# Reading a Nanobody Loop Against a TfoX-Domain Surface

How does one loop grip a surface that is greasy and charged at once? The target is the TfoX N-terminal domain-containing protein from Roseivirga. At this site a helix offers Leu11, Phe14 and Val18 alongside Lys12, Gln15 and Ser19. The neighboring loop adds Pro22, Met24, Glu25, Leu26, Lys27, Gly28 and Lys29, and a strand contributes Trp32. A binder must cover the nonpolar patches without wasting the charges and exposed backbone between them.

The binder is a nanobody, and its third variable loop, CDR3, makes the starting contacts. Structures and outcomes here are all computed, not measured: plausible predictions that no experiment has checked.

Target sequence: MAATPPPEKNLKQFQYAVSLVPEMELKGKNMWYTSMNGNMYTYMGKEGVLGIRLGKEDYSAFRAKYKVGDLKSYGAVMREYVPLPQELFGDEPLLKKYMEMSHTYAKTLPPKPTKK

Starting nanobody sequence: QVQLVESGGGSVQAGGSLRLSCAASGYTSSLNFFGWFRQAPGKEREGVAALFSPRGTTYYADSVKGRFTVSLDNAKNTVYLQMNSLKPEDTALYYCAAALVKISDFSVASLYLYWGQGTQVTVSA

A model of the two together, with the target as the first chain:
Amino acid sequence: MAATPPPEKNLKQFQYAVSLVPEMELKGKNMWYTSMNGNMYTYMGKEGVLGIRLGKEDYSAFRAKYKVGDLKSYGAVMREYVPLPQELFGDEPLLKKYMEMSHTYAKTLPPKPTKK
Amino acid sequence: QVQLVESGGGSVQAGGSLRLSCAASGYTSSLNFFGWFRQAPGKEREGVAALFSPRGTTYYADSVKGRFTVSLDNAKNTVYLQMNSLKPEDTALYYCAAALVKISDFSVASLYLYWGQGTQVTVSA
Repeated sequence: MAATPPPEKNLKQFQYAVSLVPEMELKGKNMWYTSMNGNMYTYMGKEGVLGIRLGKEDYSAFRAKYKVGDLKSYGAVMREYVPLPQELFGDEPLLKKYMEMSHTYAKTLPPKPTKK
Repeated sequence: QVQLVESGGGSVQAGGSLRLSCAASGYTSSLNFFGWFRQAPGKEREGVAALFSPRGTTYYADSVKGRFTVSLDNAKNTVYLQMNSLKPEDTALYYCAAALVKISDFSVASLYLYWGQGTQVTVSA
């Protein structure tokens, strides 16, 4: 059975967020993501929740501020990812800030080996 | 809302040329990636060509590389597909599609937000 893609209505929301940082490019088919040097740093799966990868300090601060839990993909916790609450999509400057934080964090990650 | 309208389809003999147009209207300033797809009877839809407008970068399927050229006229908000050296295998319904961001694999149709209704291209032997 093929993986269930994110809801179509969320594709525009995902692309809107990604578009706020010009250097991002959209990847995926049955889940949507962006990556840099083999490291994924934004993700949306079938639940239609946009997740972004953050460094340790920003990860902890985000979870405390927005009271969010884990981002999961097929039951597995995605380490370093925070789910973006819907309220952020109504505040473009703040959304842009977090997308930029994730993009900047991704730049610090070493290129990923050909597997894993 | 964004609307895409294709035109320029028709019938041509093998070796001939056609130019397809895709006129974009609505909130088009946010559209940064344009793709051309085609679907022949009994086959799956396939990506043909794409353009990332901010940099003018173009992408082509191997089957059309060297024969097809995608371009953009910003003043008219119109994307073109110049198709030269046409072959019977190019016969298909051609669709224009658009997205807000660059798509790494331009051939993945599910990543495009907006679609036209298609224009038929028929190439006879």

The starting design is the first running best. Each round tests a change against the running best of that moment, which is replaced only when a variant is predicted to bind better.

## Round 1: Position 110

Consider tyrosine in place of Ser110, in the binder's CDR3. Is it predicted to raise, lower or preserve binding to the target?

It is predicted to lower it, by a wide margin, so the starting design remains the running best. Ser110 only grazes the target's Leu11 and Lys29. Tyr110 does far more: its side chain hydrogen-bonds to the backbone of Lys29, Asn30 and Met31 and lies against Lys29, Asn30 and Trp32. These added contacts don't explain the loss; they show that more contacts need not mean a better design.

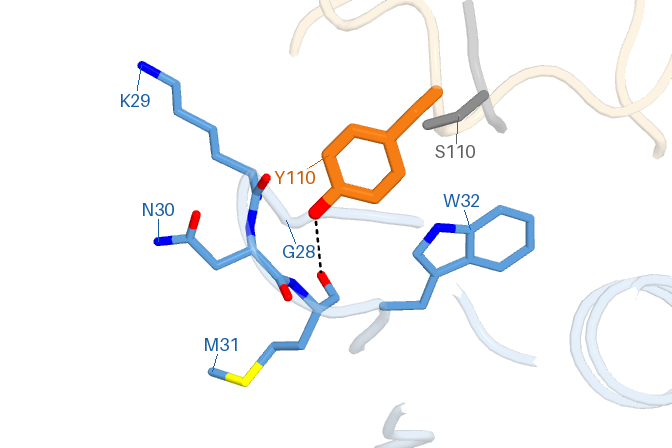
Close-up of tyrosine in place of Ser110, with the old side chain gray, the new one orange, and target residues Gly28, Lys29, Asn30, Met31 and Trp32 blue. Only one of the repeated predictions is pictured each time, with dashes for its possible hydrogen bonds; some don't hold up in repeat predictions, and the text doesn't count them.

## Round 2: Position 102

True or false: the variant with tyrosine in place of Lys102, also in CDR3, is predicted to outperform the running best in binding the target.

False; it is predicted to underperform badly, and the running best stands. Lys102 forms a salt bridge with the target's Glu25, and its backbone pairs with that of Leu26. The model cannot place Tyr102 reliably. A likely reason for the loss is charge: tyrosine is neutral and cannot replace lysine's positive charge opposite Glu25.

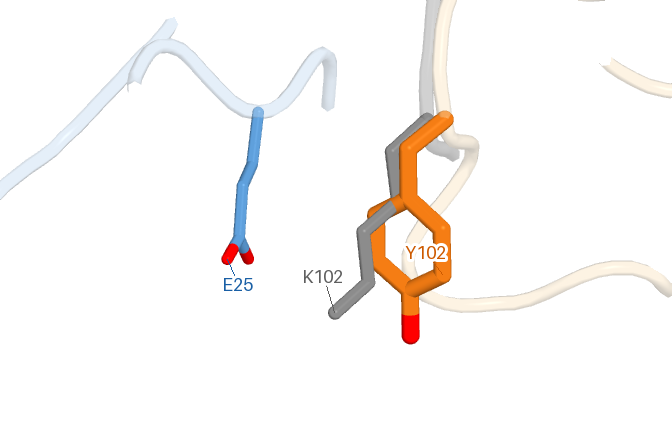
Close-up of tyrosine in place of Lys102, with the target's Glu25.

## Round 3: Position 112

Would swapping the running best for the variant with leucine in place of Tyr112, in CDR3, be predicted to improve the hit against the target?

No, a large setback is predicted, and the running best is kept. Tyr112 has only a marginal contact with the target's Leu11, and Leu112 has no dependable modelled position. With so little contact to lose, the interface offers no explanation. The position matters in the prediction, but the reason stays open.

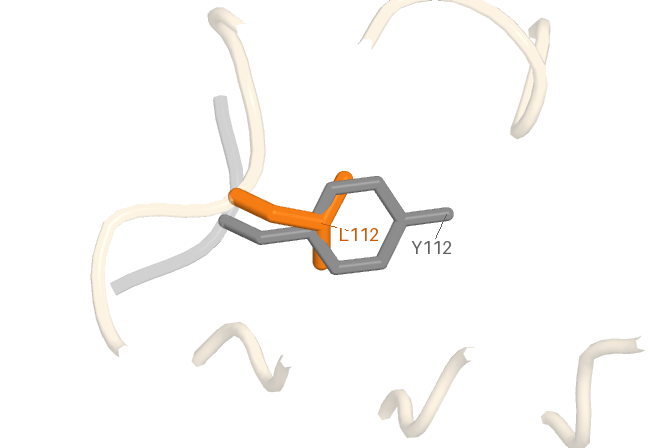
Close-up of leucine in place of Tyr112, where no target residue is close enough to be drawn.

## Round 4: Positions 103 and 110

Claim: the variant with threonine in place of Ile103 and phenylalanine in place of Ser110, both in CDR3, is predicted to bind the target about as well as the running best. True or false?

False; the variant is predicted to bind much worse, and the running best holds. Ile103 touches the target's Leu26 only lightly, and Ser110 just brushes Leu11 and Lys29. Neither replacement is placed with confidence. The two mutations arrive together, so the loss cannot be assigned to either, and the slight original contacts don't account for it.

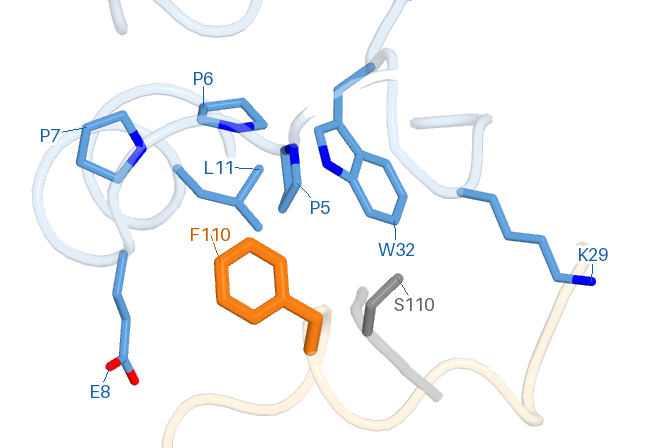
Close-up of phenylalanine in place of Ser110, with target residues Pro5, Pro6, Pro7, Glu8, Leu11, Lys29 and Trp32.

## Round 5: Positions 110 and 113

Consider arginine in place of Ser110 together with isoleucine in place of Leu113, both in CDR3. Is the pair predicted to raise, lower or preserve binding?

It is predicted to lower it, plainly, and the running best is unchanged. Arg110 gains contact with the target's Pro5 and a side-chain hydrogen bond to the backbone of Lys29. Ile113 keeps Leu113's contacts with Leu11, Lys12 and Gln15, and the binder's Tyr114 now rests on Lys12. One possible cost is placing arginine's positive charge near Lys29, but the pair doesn't show which mutation does the harm.

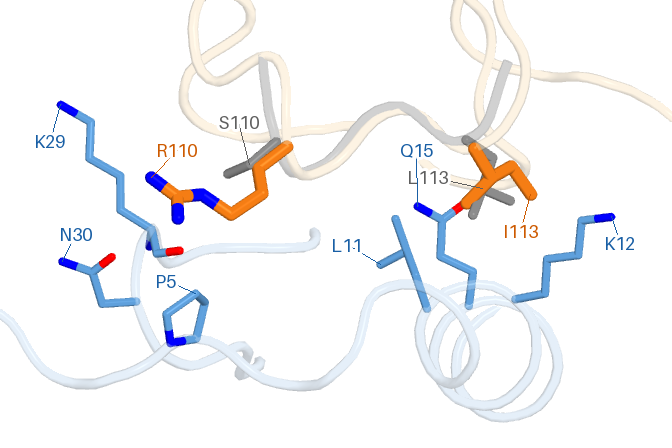
Close-up of arginine in place of Ser110 and isoleucine in place of Leu113, with target residues Pro5, Leu11, Lys12, Gln15, Lys29 and Asn30.

## Round 6: Position 111

True or false: the variant with tyrosine in place of Leu111, in CDR3, is predicted to outperform the running best.

False; it is predicted to fall far short, leaving the running best in place. Leu111 lies against the target's Leu26 and Trp32, while its backbone hydrogen-bonds to Gln15. Tyr111 has no trustworthy modelled position, so its contacts cannot be compared. Tyrosine is bulkier and carries a polar hydroxyl, either of which may suit this spot poorly.

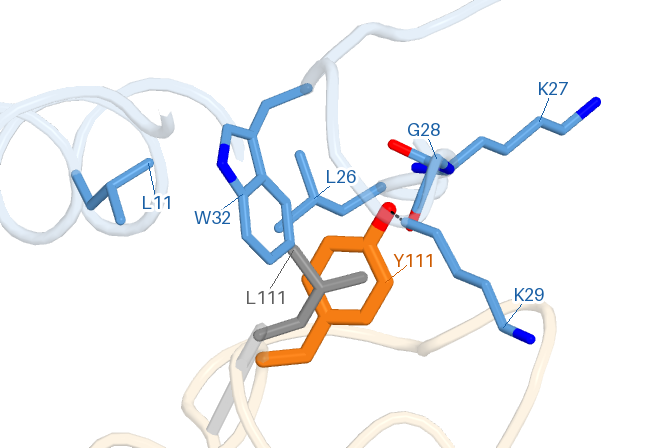
Close-up of tyrosine in place of Leu111, with target residues Leu11, Leu26, Lys27, Gly28, Lys29 and Trp32.

## Round 7: Positions 100 and 113

Would swapping the running best for the variant with phenylalanine in place of Leu100 and isoleucine in place of Leu113, both in CDR3, be a predicted improvement?

No, it is predicted to be a serious setback, and the running best survives. Leu100 packs against the target's Gln15 and Tyr16 and bonds to Gln15 through its backbone; Leu113 covers Leu11, Lys12 and Gln15. Neither new side chain is positioned reliably. The larger phenylalanine may fit badly, but the combined test cannot separate it from isoleucine.

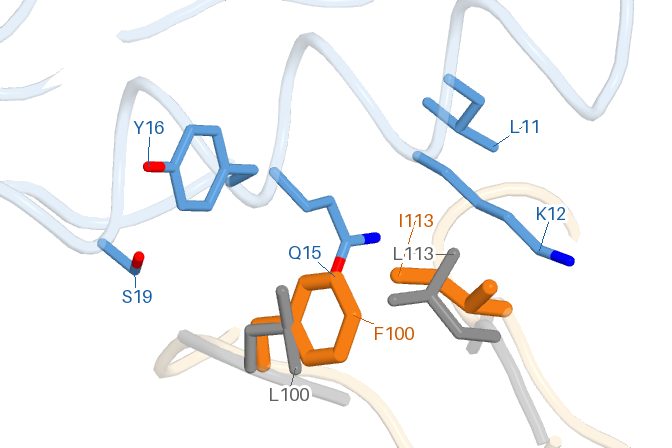
Close-up of phenylalanine in place of Leu100 and isoleucine in place of Leu113, with target residues Leu11, Lys12, Gln15, Tyr16 and Ser19.

## Round 8: Positions 32 and 111

Claim: the variant with lysine in place of Asn32, in the binder's first variable loop (CDR1), and glutamine in place of Leu111, in CDR3, is predicted to match the running best. True or false?

False; it is predicted to bind worse, so the running best remains. Position 32 has no steady target contact before or after. Gln111 keeps Leu111's contacts with the target's Gln15, Leu26 and Trp32, and its side chain adds hydrogen bonds to the backbone of Lys27 and Gly28. The binder's Ser110 also gains one to the backbone of Lys29. Those gains leave the loss unexplained, and neither mutation can be singled out.

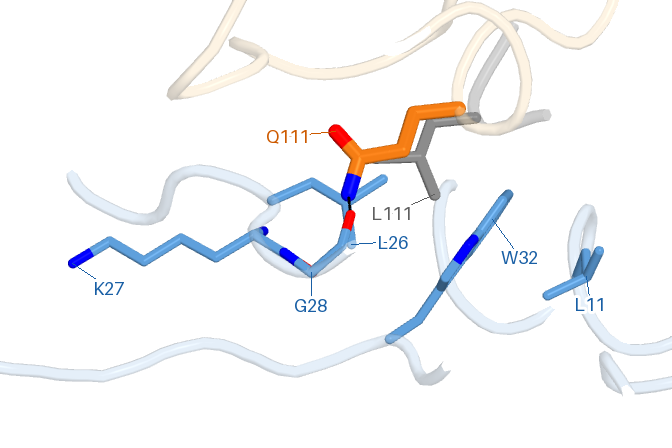
Close-up of glutamine in place of Leu111, with target residues Leu11, Leu26, Lys27, Gly28 and Trp32.

## Round 9: Position 100

Consider asparagine in place of Leu100, in CDR3. Is it predicted to raise, lower or preserve binding?

It is predicted to lower it, plainly, and the running best carries on. The backbone hydrogen bond to the target's Gln15 survives, but the side chain's packing on Gln15 and Tyr16 disappears. Tyr114 of the binder picks up contact with Lys12. The likely reason is that asparagine is smaller and more polar than leucine, and gives up nonpolar contact.

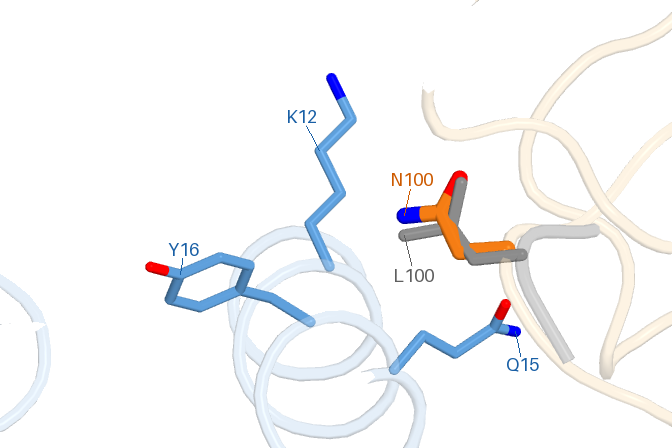
Close-up of asparagine in place of Leu100, with target residues Lys12, Gln15 and Tyr16.

## Round 10: Position 101

True or false: the variant with leucine in place of Val101, in CDR3, is predicted to outperform the running best.

False; it is predicted to do far worse, and the running best stays. Val101 sits against the target's Gln15, Val18, Ser19 and Leu26. Leucine is just one carbon larger and equally nonpolar, yet the model finds no reliable position for it. The known contacts don't say why so modest a change should cost so much.

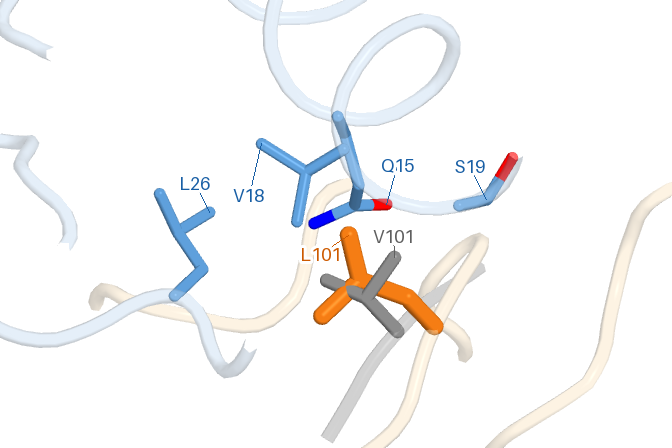
Close-up of leucine in place of Val101, with target residues Gln15, Val18, Ser19 and Leu26.

## Round 11: Position 111

Would swapping the running best for the variant with valine in place of Leu111 be predicted to improve the hit?

No, a large setback is predicted, and the running best is retained. Val111 keeps the backbone hydrogen bond to the target's Gln15 and the contact with Leu26, but loses Trp32. Valine is nonpolar like leucine but smaller, so lost reach is a reasonable inference.

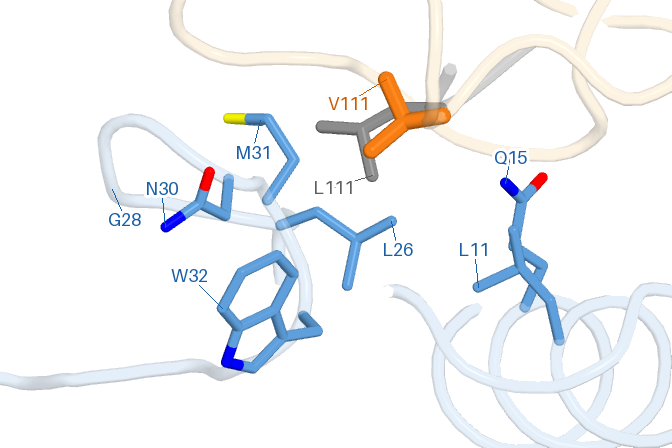
Close-up of valine in place of Leu111, with target residues Leu11, Gln15, Leu26, Gly28, Asn30, Met31 and Trp32.

## Round 12: Positions 99 and 114

Claim: the variant with proline in place of Ala99 and isoleucine in place of Tyr114, at opposite ends of the CDR3 contact region, is predicted to bind about as well as the running best. True or false?

False; it is predicted to bind far worse, and the running best is untouched. Ala99 has a faint contact with the target's Gln15, and Tyr114 a similarly faint one with Lys12. Neither replacement is modelled with confidence. These contacts are too slight to explain the drop, and the pair hides which mutation matters.

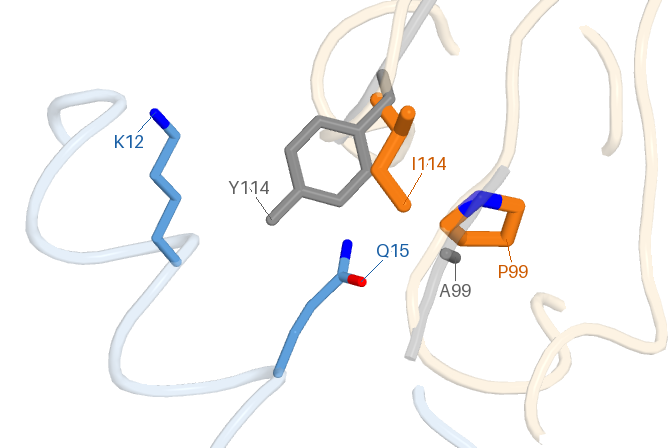
Close-up of proline in place of Ala99 and isoleucine in place of Tyr114, with target residues Lys12 and Gln15.

## Round 13: Position 99

Consider proline in place of Ala99 on its own. Is it predicted to raise, lower or preserve binding?

It is predicted to lower it, again by a wide margin, so the running best persists. Ala99 barely meets the target's Gln15, and Pro99 has no dependable position. Proline's rigid ring may disturb the loop's path, though the contacts cannot confirm this. This mutation alone is enough for a large predicted loss; what isoleucine at 114 does by itself remains unknown.

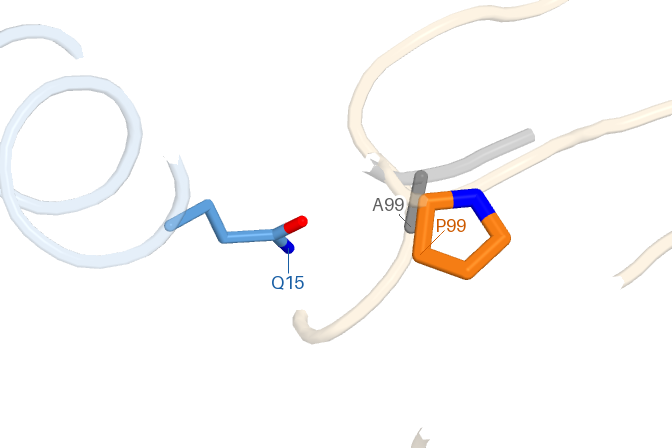
Close-up of proline in place of Ala99, with the target's Gln15.

## Round 14: Positions 101 and 108

True or false: the variant with tryptophan in place of Val101 and glutamine in place of Val108, both in CDR3, is predicted to outperform the running best.

True; it is predicted to bind better, and it becomes the new running best. Trp101 keeps contact with the target's Val18, Ser19 and Leu26, leaves Gln15, reaches Pro22, and hydrogen-bonds through its side chain to the backbone of Met24. Gln108 stays on Lys29 and adds Gly28. Tryptophan's broad nonpolar surface may help, but the two mutations come together and share any credit.

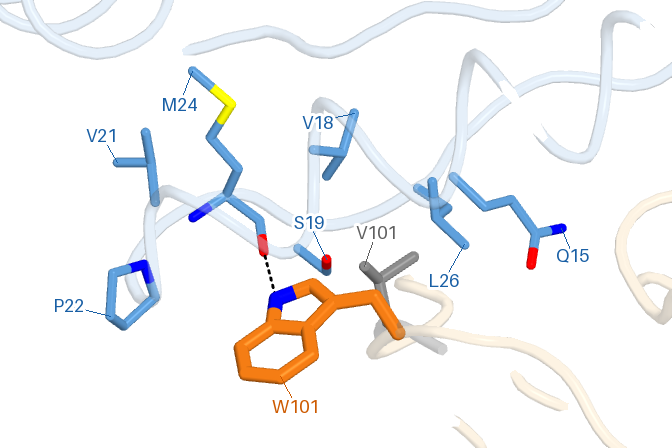
Close-up of tryptophan in place of Val101, with target residues Gln15, Val18, Ser19, Val21, Pro22, Met24 and Leu26.

## Round 15: Positions 104 and 111

Would swapping the running best, now carrying Trp101 and Gln108, for the variant with glutamine in place of Ser104 and threonine in place of Leu111 be a predicted improvement?

No, it is predicted to be a major setback, and the new running best stays. Ser104 hydrogen-bonds to the target's Glu25, pairs backbone to backbone with Leu26 and touches Lys27. Leu111 covers Leu26, Lys27 and Trp32. Neither replacement is placed reliably. Threonine is smaller and more polar than leucine, a plausible handicap, but glutamine's share cannot be separated.

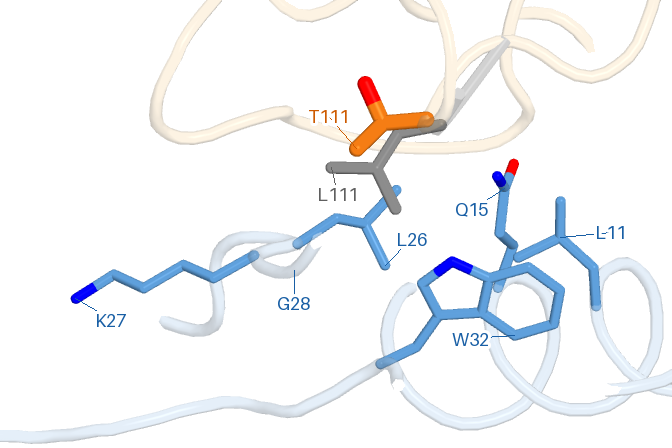
Close-up of threonine in place of Leu111, the variant laid onto the earlier design's pose, with target residues Leu11, Gln15, Leu26, Lys27, Gly28 and Trp32.

## Round 16: Position 111

Claim: the variant with tryptophan in place of Leu111 and the running best are predicted to bind the target about equally. True or false?

False; the variant is predicted to bind better, and it becomes the running best. Trp111 retains the backbone hydrogen bond to the target's Gln15 and the contacts with Leu26, Lys27 and Trp32. It adds Leu11, Phe14 and Gln15, plus a side-chain hydrogen bond to the backbone of Gly28. The binder's Trp101 and Ile103 let go of Leu26, while Ser104 gains contact with Glu25. The broader nonpolar contact probably outweighs those losses.

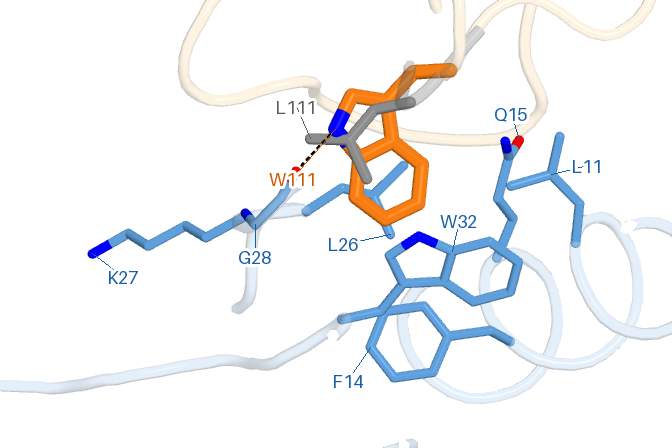
Close-up of tryptophan in place of Leu111, with target residues Leu11, Phe14, Gln15, Leu26, Lys27, Gly28 and Trp32.

## Round 17: Position 113

Consider tyrosine in place of Leu113, in CDR3. Is it predicted to raise, lower or preserve binding?

It is predicted to lower it, by a wide margin, and the running best with Trp111 is kept. Leu113 rests on the target's Leu11, Lys12 and Gln15, whereas Tyr113 cannot be positioned with confidence. Tyrosine's extra size and polar hydroxyl may be unwelcome here.

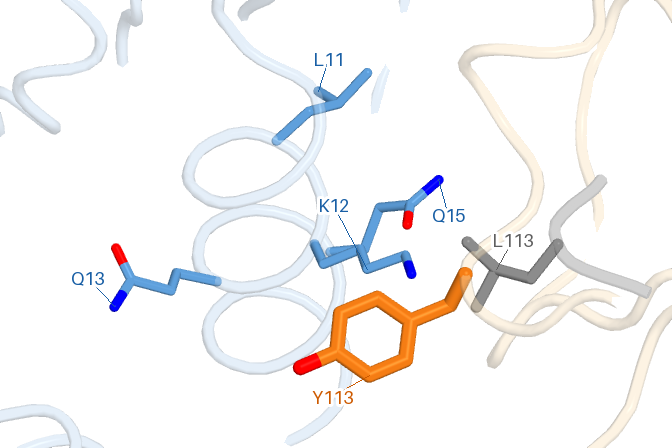
Close-up of tyrosine in place of Leu113, with target residues Leu11, Lys12, Gln13 and Gln15.

## Round 18: Position 101

True or false: the variant with leucine in place of Trp101 is predicted to outperform the running best.

False; it is predicted to underperform by a wide margin, so the running best stands. Trp101 covers the target's Val18, Ser19 and Pro22 and bonds through its side chain to the backbone of Met24. Leu101 has no reliable position. Leucine is smaller and cannot form that side-chain hydrogen bond, which probably contributes to the loss.

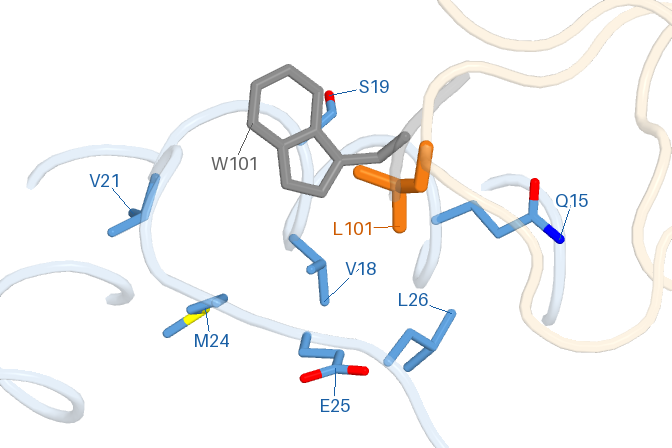
Close-up of leucine in place of Trp101, with target residues Gln15, Val18, Ser19, Val21, Met24, Glu25 and Leu26.

## The Overall Best

The best design is the one from Round 16, which carries Trp101, Gln108 and Trp111. It is predicted to bind far better than the starting design, through an interface modelled with confidence.

Final nanobody sequence: QVQLVESGGGSVQAGGSLRLSCAASGYTSSLNFFGWFRQAPGKEREGVAALFSPRGTTYYADSVKGRFTVSLDNAKNTVYLQMNSLKPEDTALYYCAAALWKISDFSQASWYLYWGQGTQVTVSA

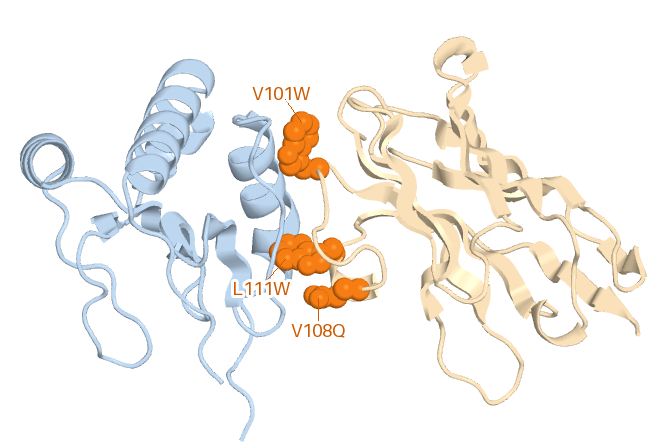
The whole final complex, with the target pale blue, the binder pale orange, and the side chains that differ from the start shown as orange spheres.

## What This Target Wants from a Binder

The predictions favor a CDR3 with two broad aromatic anchors. At position 111, tryptophan spans the target's Leu11, Phe14, Leu26 and Trp32. Size or aromaticity alone is not the rule, since tyrosine fares far worse there, as does the smaller valine. Variants with glutamine or threonine also lose, though each came with a second mutation. At position 101, tryptophan covers Val18, Ser19 and Pro22 and reaches the backbone of Met24. Leucine loses heavily there in both backgrounds tested, but tryptophan's advantage over valine was seen only alongside Gln108, whose own effect is unknown.

Around these anchors, the predictions favor a nonpolar leucine at 100, where asparagine loses packing, and at 113, where tyrosine is poorly tolerated. Isoleucine at 113 was never tested alone. Lysine suits position 102, facing the negative charge of Glu25. Ser104 contacts Glu25 and Lys27 and pairs with the backbone of Leu26, so it is sensible to keep, although its only replacement was tested as part of a pair.

Some positions matter more than their contacts suggest. The predictions disfavor proline at 99, leucine at 112 and tyrosine at 110. Phenylalanine and arginine at 110 also appear only in losing pairs, so a small serine is the safer choice. The broader lesson is to fill the nonpolar patches, answer Glu25 with positive charge, and not to treat extra contacts as proof of better binding.